Scientist: The target is an ABM domain-containing protein from Rivularia sp. PCC 7116: MDAKTTFQSKEFKQKEVIMSGQQTQQTLQQRLHSTLDNPNQPFALLTTVRVKDKAAGDRLEAAMQTVVEKSRQEAGNITYHVNRDANDPTIFYFYDRWNSIDAVDFHEQTEYFKAGLVVLKEVIAEPPTTTILQIAY

The starting design is a 70-residue minibinder: DEQRIRIFAALQKKLAADPEAMRAYEALTFSEFAQLGQAVGTGELEPAVEYMARMTEKYRRDVARARGLQ

In silico complex, binder last:
């Protein structure tokens, strides 16, 4: 609190916020390139999604059927699974495997991905988190 | 998680009260939505509000550019 009052000059405060934001906010693509040695190596993503309530989860699950079906048809997709926690109907685990970083870029540009994102934004209780995984087996 | 949910709910109330900010939220790409998630993850509301303020300004510029109002 005292640090904010001490740095109340508009110019100084704006500069610190910009630098802090840049240091803590990486795109998934930046994370992938910094994490994976070879952009053409296969990898997996585990994305955790918490929705507002069970009904919100039922909406998301219904919307994801098309996303899963079409994602599995992409040349760069190895597999795509949307799972619901067996004990908590508000928690989903998305597990998807890709042949390359470019495969994820393609996936994120598709119309069915964008349509799924619209539904996700409506039902989500907190922004999702994604973990980059090396494929062991 | 309880804190992140509470912060995100508070942000959504502010977005609902500001139609231009809500449209900016709806226009976020997945990458931008993930960056909002990092801001929410700080444990304070203000970084998420500041992120959406920047995205609302970006949205305003994008609309102006699309209309040739630059």
């Amino acid at each position: 609190m005292d640090a904010k009052t001490t740095f109340q000059s508009k110019e100084f405060k704006q500069k610190e916020v910009i630098m802090s934001g840049q240091q803590t906010q990486q795109t998934l693509q930046q994370r992938l390139h910094s994490t994976l040695d070879n952009p053409n190596q296969p990898f997996a993503l585990l994305t955790t999604v918490r929705v507002k309530d069970k009904a919100a989860g039922d909406r998301l699950e219904a919307a994801m059927q098309t996303v899963v079906e079409k994602s599995r048809q992409e040349a760069g997709n190895i597999t795509y699974h949307v799972n619901r926690d067996a004990n908590d109907p508000t928690i989903f685990y998305f597990y998807d495997r890709w042949n390359s970083i470019d495969a994820v870029d393609f996936h994120e540009q598709t119309e069915y991905f964008k349509a799924g994102l619209v539904v996700l934004k409506e039902v989500i209780a907190e922004p999702p988190t994604t973990t980059i995984l090396q494929i062991a087996y | 998680d309880e804190q992140r949910i509470r912060i995100f709910a508070a942000l959504q109330k502010k977005l609902a009260a500001d139609p231009e900010a809500m449209r900016a939220y709806e226009a976020l790409t997945f990458s931008e939505f993930a960056q909002l998630g990092q801001a929410v993850g700080t444990g304070e509301l203000e970084p998420a509000v500041e992120y959406m303020a920047r995205m609302t300004e970006k949205y305003r510029r994008d609309v102006a550019r699309a209309r040739g109002l630059q």

How does it sit?

Colleague: All the structures and binding outcomes here are computed, not measured. In the binder's first helix, Arg4, Ile5 and Phe8 meet the target loop from Ile124 to Pro128, with Arg4 forming a salt bridge to target Glu126. Binder Tyr25, Glu26 and Leu28 hydrogen-bond to target Lys121. From the third helix, Phe30 rests on target Phe113, Leu117 and Pro128, and Phe33 on target Lys121, Ile124, Pro127 and Pro128.

Scientist: Round 1 makes Glu26Asn in the second helix and Leu28His in the following loop. Would you keep this variant or drop it?

Colleague: Keep it; predicted binding improves, so it becomes the parent, the design that further substitutions build on. Both positions still bond to target Lys121 through their backbones. Binder Tyr25 loses its hydrogen bond there, while Ser31 gains bonds to the backbone of target Leu28 and Gln29. The benefit may be indirect, and neither substitution can be credited alone.

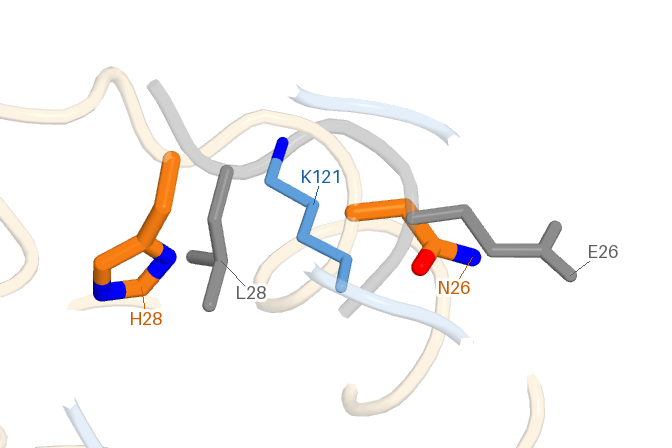
Glu26Asn and Leu28His beside target Lys121, with old side chains gray, new ones orange and the target blue. Each close-up shows one of several predicted models, with close polar atoms joined by dashes; the text follows the consensus of the predictions, so the two can differ.

Scientist: Round 2 puts Phe33Leu and Ala34Leu in the third helix. Is that a stronger binder than the parent, or a weaker one?

Colleague: A far weaker one, by prediction. Phe33 lies against target Leu117, Lys121 and Pro128, and Ala34 against target Leu28. In the variant the binder shifts, and neither new leucine finds a lasting contact.

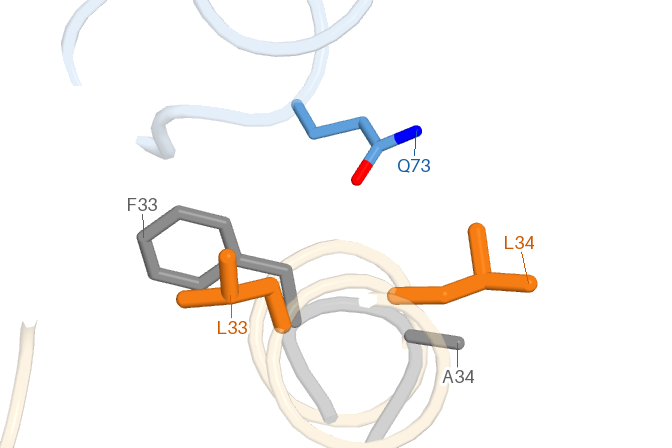
Phe33Leu and Ala34Leu with target Gln73, the old binder overlaid on the new pose.

Scientist: Round 3 pairs Ala17Trp, in the first helix, with Phe33Leu. Does that weaken or strengthen the grip?

Colleague: It greatly weakens the predicted grip. Ala17 has no stable target contact, whereas Phe33 is in the interface. The variant cannot be placed reliably, so its contacts offer no explanation.

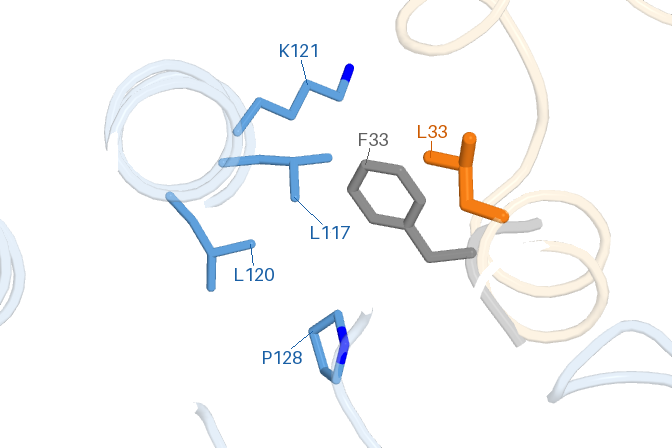
Phe33Leu overlaid on the earlier pose, near target Leu117, Leu120, Lys121 and Pro128.

Scientist: Do Asp1Ser, His28Leu and Ala34Leu strengthen binding in round 4?

Colleague: Yes, predicted binding strengthens, and this is the new parent. Where Ala34 reaches only target Leu28, Leu34 also reaches Pro128, Thr129 and Thr130, plausibly filling space that a methyl group leaves empty. At the binder's tip, Asp1 only grazes target Glu126, while Ser1 bonds to it through its backbone. Binder position 28, leucine again, keeps its backbone bond to target Lys121. This round cannot divide the credit.

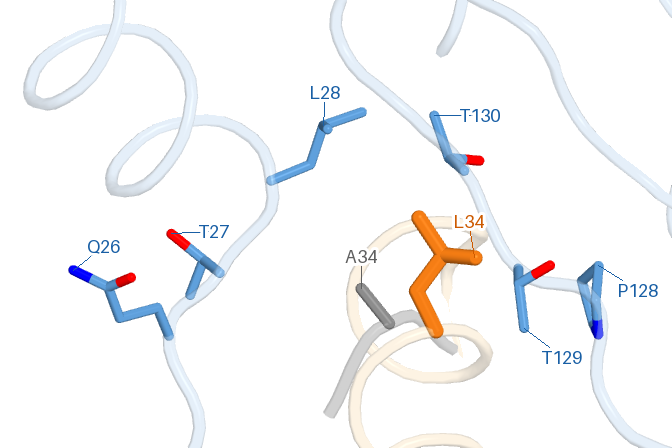
Ala34Leu among target Leu28, Pro128, Thr129 and Thr130.

Scientist: Round 5 brings Phe8Ile, Asn26Asp and Leu28Phe. Keep or drop?

Colleague: Drop it; computed binding suffers badly. Phe8 spans target Ile124 through Pro127, but the shorter isoleucine reaches only Glu126 and Pro127, and binder Ser1 and Ile5 lose their hold on that loop. Positions 26 and 28 retain their backbone bonds. A loosened first helix is a plausible cause, though Phe8Ile isn't tested alone.

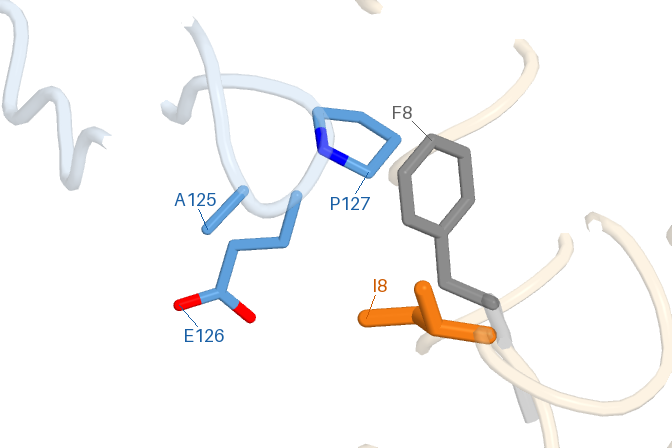
Phe8Ile by target Ala125, Glu126 and Pro127, the old binder overlaid on the new pose.

Scientist: Which describes round 6, with Arg4His, Phe30Asn and Val40Met: stronger or weaker?

Colleague: Much weaker in the prediction, with no dependable placement. In the parent, Arg4 pairs with target Glu126, Phe30 covers target Glu108, Phe113, Leu117 and Pro128, and Val40 in the third helix touches target Pro127. Giving up a positive charge and a large nonpolar ring together may be too costly.

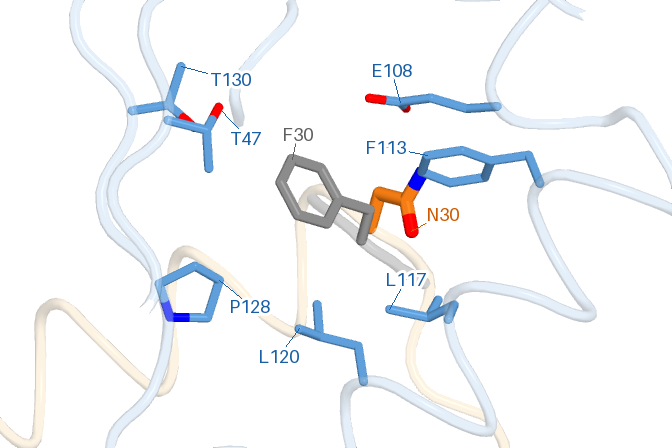
Phe30Asn overlaid on the earlier pose, near target Glu108, Phe113, Leu117 and Pro128.

Scientist: Does Ile5Glu, in round 7, weaken or strengthen the grip?

Colleague: Neither; the modelled grip is essentially unchanged, and the parent stays. Glutamate keeps isoleucine's contacts with target Ala125 and Glu126 and adds a salt bridge to target Arg50. It also brings its negative charge near Glu126, so attraction and repulsion may cancel.

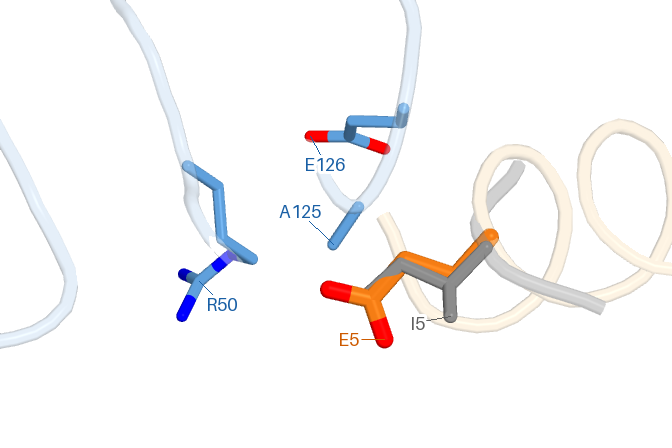
Ile5Glu beside target Arg50, Ala125 and Glu126.

Scientist: Round 8 is Leu34Ala alone. Does it strengthen binding?

Colleague: No, predicted binding gets far weaker. Alanine holds none of leucine's contacts with target Leu28, Pro128, Thr129 and Thr130, and binder Phe30 and Ser31 lose contacts too. This isolates Leu34 as important to the parent, probably because its nonpolar bulk bridges the target's helix and strand.

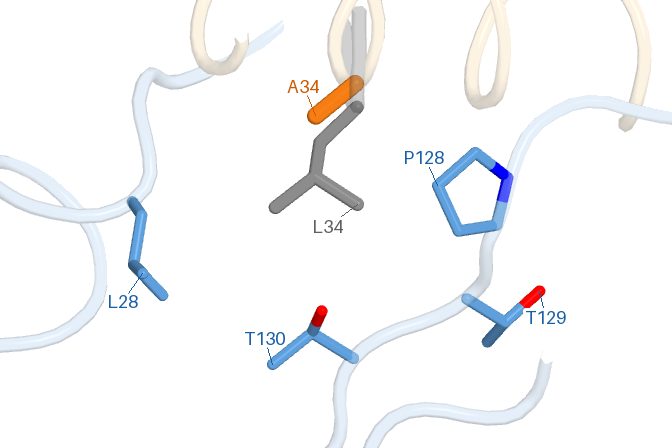
Leu34Ala facing target Leu28, Pro128, Thr129 and Thr130.

Scientist: Would you keep or drop Ile5Thr in round 9?

Colleague: Either way; expected binding hardly shifts, and Ile5 stays. Threonine trades packing against target Ala125 and Glu126 for hydrogen bonds to Glu126. As with glutamate, polar contacts seem able to substitute here.

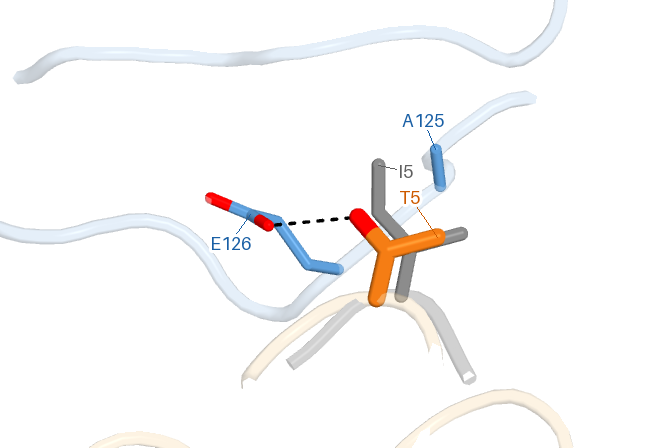
Ile5Thr next to target Ala125 and Glu126.

Scientist: Is Phe33Asn, in round 10, a stronger binder than the parent or a weaker one?

Colleague: A far weaker one, as computed. The parent's ring sits against target Lys121, Ile124, Pro127 and Pro128, while the variant has no trustworthy pose. A small polar amide presumably suits that largely nonpolar surface poorly.

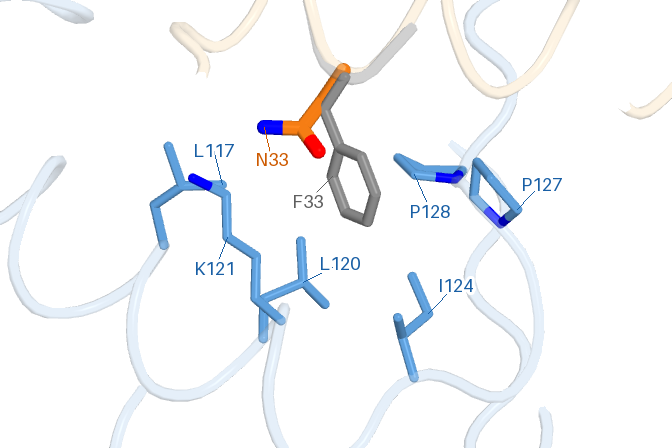
Phe33Asn overlaid on the earlier pose, near target Lys121, Ile124, Pro127 and Pro128.

Scientist: Round 11 combines Phe8Tyr with Leu36Phe in the third helix. Does the grip weaken or strengthen?

Colleague: It is predicted to weaken. Tyr8 covers the same target loop residues as Phe8. Leu36 only brushes target Pro127, whereas Phe36 settles against it, and binder Phe33 loses that contact. The rings may compete for the proline, or tyrosine's hydroxyl may be unwelcome; the contacts don't decide it.

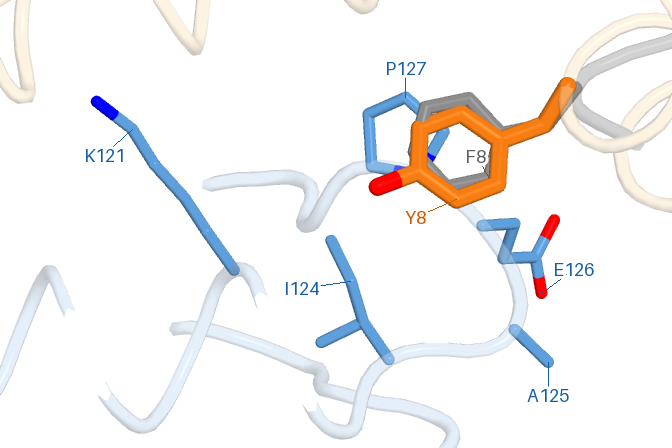
Phe8Tyr along target Ile124, Ala125, Glu126 and Pro127.

Scientist: Do Asn26Asp, Ser31Asn and Leu36Phe strengthen binding in round 12?

Colleague: No, modelled binding gets weaker. Asp26 keeps the backbone bond to target Lys121. In the third helix, Asn31 retains serine's bond to target Leu28 and adds others to Gln29 and Glu108. But Phe36 again meets target Pro127 as Phe33 leaves it, Phe30 loses target Pro128, and Leu34 loses target Thr129. The extra hydrogen bonds apparently don't repay the disturbed packing.

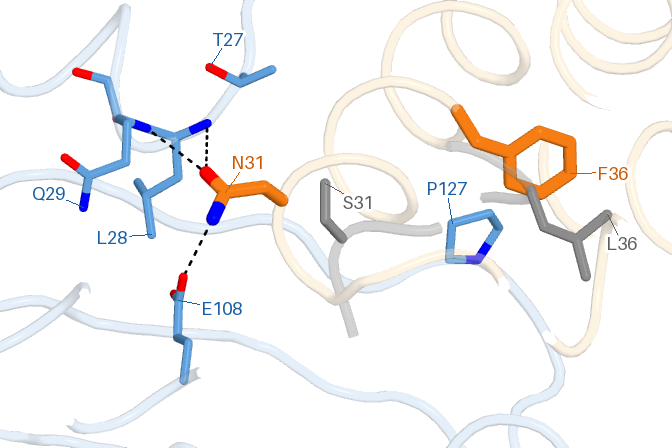
Ser31Asn and Leu36Phe with target Thr27, Leu28, Gln29, Glu108 and Pro127.

Scientist: Round 13 is Gly37Asp, also in the third helix. Keep it or drop it?

Colleague: Drop it; predicted binding falls sharply. Glycine just skims target Pro127, while aspartate presses against Pro127 and Pro128, and binder Leu34 loses target Thr129. The likely trouble is a charge crowded against nonpolar rings that cannot compensate for it.

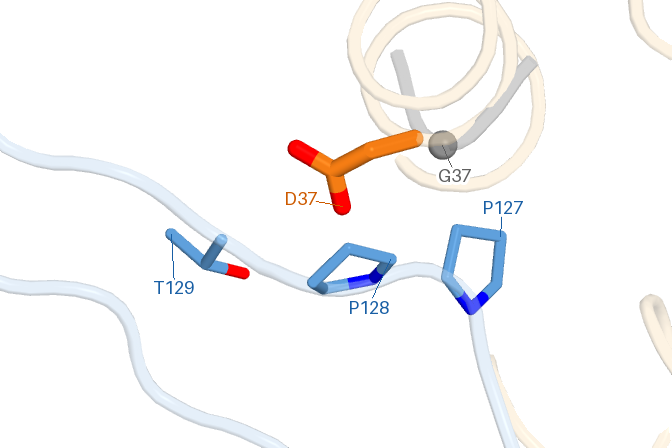
Gly37Asp beside target Pro127, Pro128 and Thr129.

Scientist: Round 14 has Ser1Tyr, Phe8Tyr and Phe33Trp. Stronger or weaker than the parent?

Colleague: Much weaker, by prediction, and the pose moves. Tyr1 loses serine's backbone bond to target Glu126, while Tyr8 keeps the loop contacts. Trp33 gains target Leu117 and Leu120 but gives up Pro127, and binder Phe30, Ser31 and Leu34 all lose contacts. The larger ring may displace the helix, though the tyrosines could contribute.

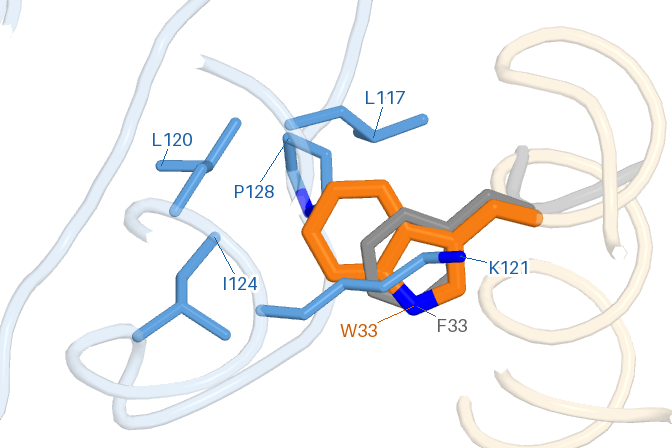
Phe33Trp among target Leu117, Leu120, Lys121, Ile124 and Pro128, the old binder overlaid on the new pose.

Scientist: Do Arg4Lys and Phe30Asn, in round 15, weaken or strengthen the grip?

Colleague: They weaken the computed grip severely, and the binder shifts. Lysine, though still positive, loses arginine's salt bridge to target Glu126 and its bond to the Pro127 backbone. Asn30 bonds to target Glu108 and touches Phe113, but lacks the ring's reach to Leu117 and Pro128. Either loss could matter.

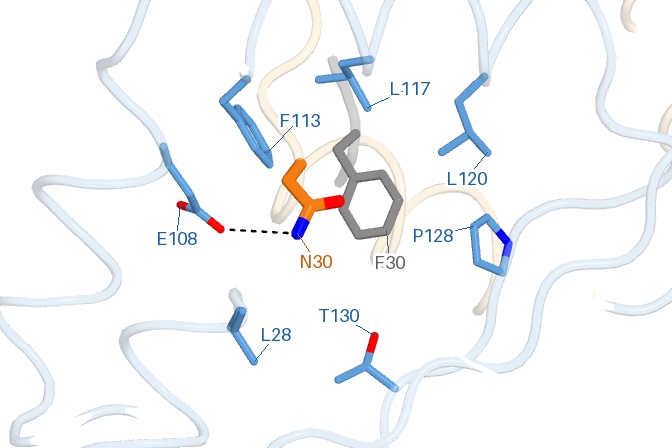
Phe30Asn near target Glu108, Phe113, Leu117 and Pro128.

Scientist: Does Phe30Thr alone strengthen binding in round 16?

Colleague: No, it is expected to bind far more weakly. Threonine keeps target Glu108 and Phe113 but misses Leu117 and Pro128, and binder Leu34 slips off target Thr129 and Thr130. The ring seems both to fill a hydrophobic patch and to help seat its neighbor.

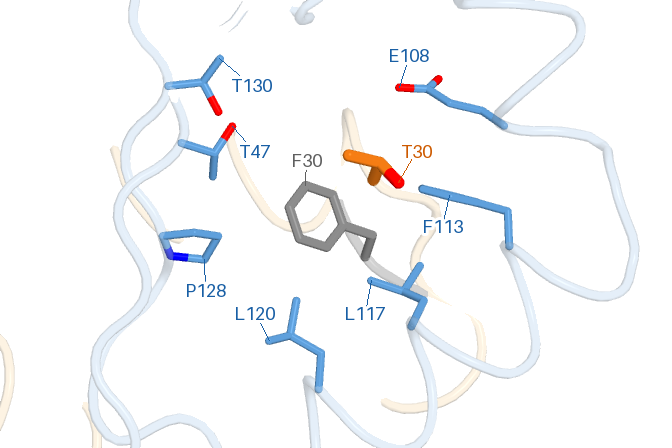
Phe30Thr facing target Glu108, Phe113, Leu117 and Pro128.

Scientist: Round 17 is Phe33Leu by itself. Would you keep it or drop it?

Colleague: Keep it; predicted binding improves. Leucine retains target Ile124 and Pro128 while giving up Lys121 and Pro127, and binder Tyr25 loses a backbone bond to target Lys121. Those losses don't explain a gain, though a smaller nonpolar side chain may fit this parent more comfortably. Context evidently matters, since rounds 2 and 3 include the same substitution, and the round 2 variant differs from this one only in having Asp1 and His28.

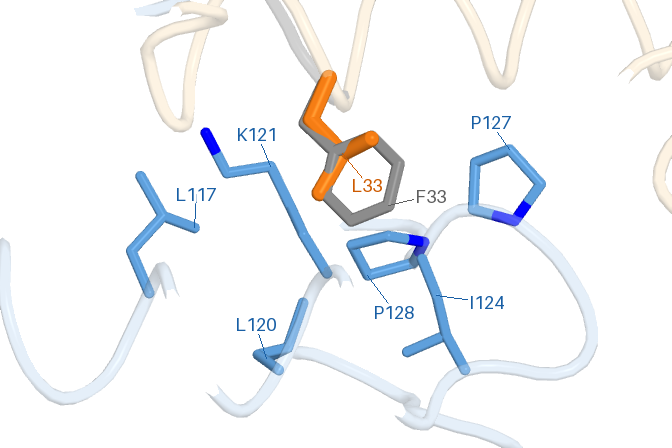
Phe33Leu among target Lys121, Ile124, Pro127 and Pro128.

Scientist: Which design ranks best overall?

Colleague: That one, carrying Asp1Ser, Glu26Asn, Phe33Leu and Ala34Leu: SEQRIRIFAALQKKLAADPEAMRAYNALTFSELLQLGQAVGTGELEPAVEYMARMTEKYRRDVARARGLQ

It is predicted to bind far better than the start, with a confidently modelled interface.

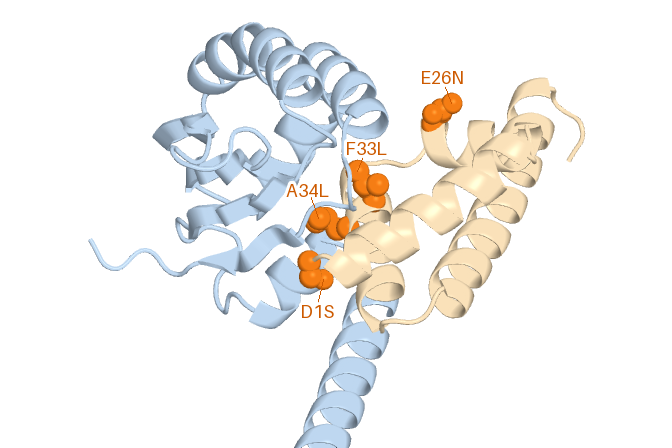
The final complex, with the target pale blue, the binder pale orange and side chains that differ from the start as orange spheres.

Scientist: So what does this target want from a binder?

Colleague: The predictions favor well-fitted nonpolar side chains around target Pro128: an aromatic ring at binder position 30 reaching target Phe113 and Leu117, leucine at 34 spanning target Leu28 and Thr130, and, in this background, leucine at 33 against target Ile124. Single substitutions support each choice. They also favor binder Arg4 and Phe8 along the target's Glu126 loop, though that evidence comes from combined changes. Binder positions 26 and 28 hold target Lys121 through their backbones, and position 5 tolerates glutamate or threonine.

They disfavor small polar residues at binder positions 30 and 33, alanine at 34 and aspartate in place of Gly37. Variants carrying Tyr8, Trp33 or Phe36 also rank lower, always alongside other substitutions. Added contacts seem to be worth little when they disturb the third helix's fit against the target's prolines.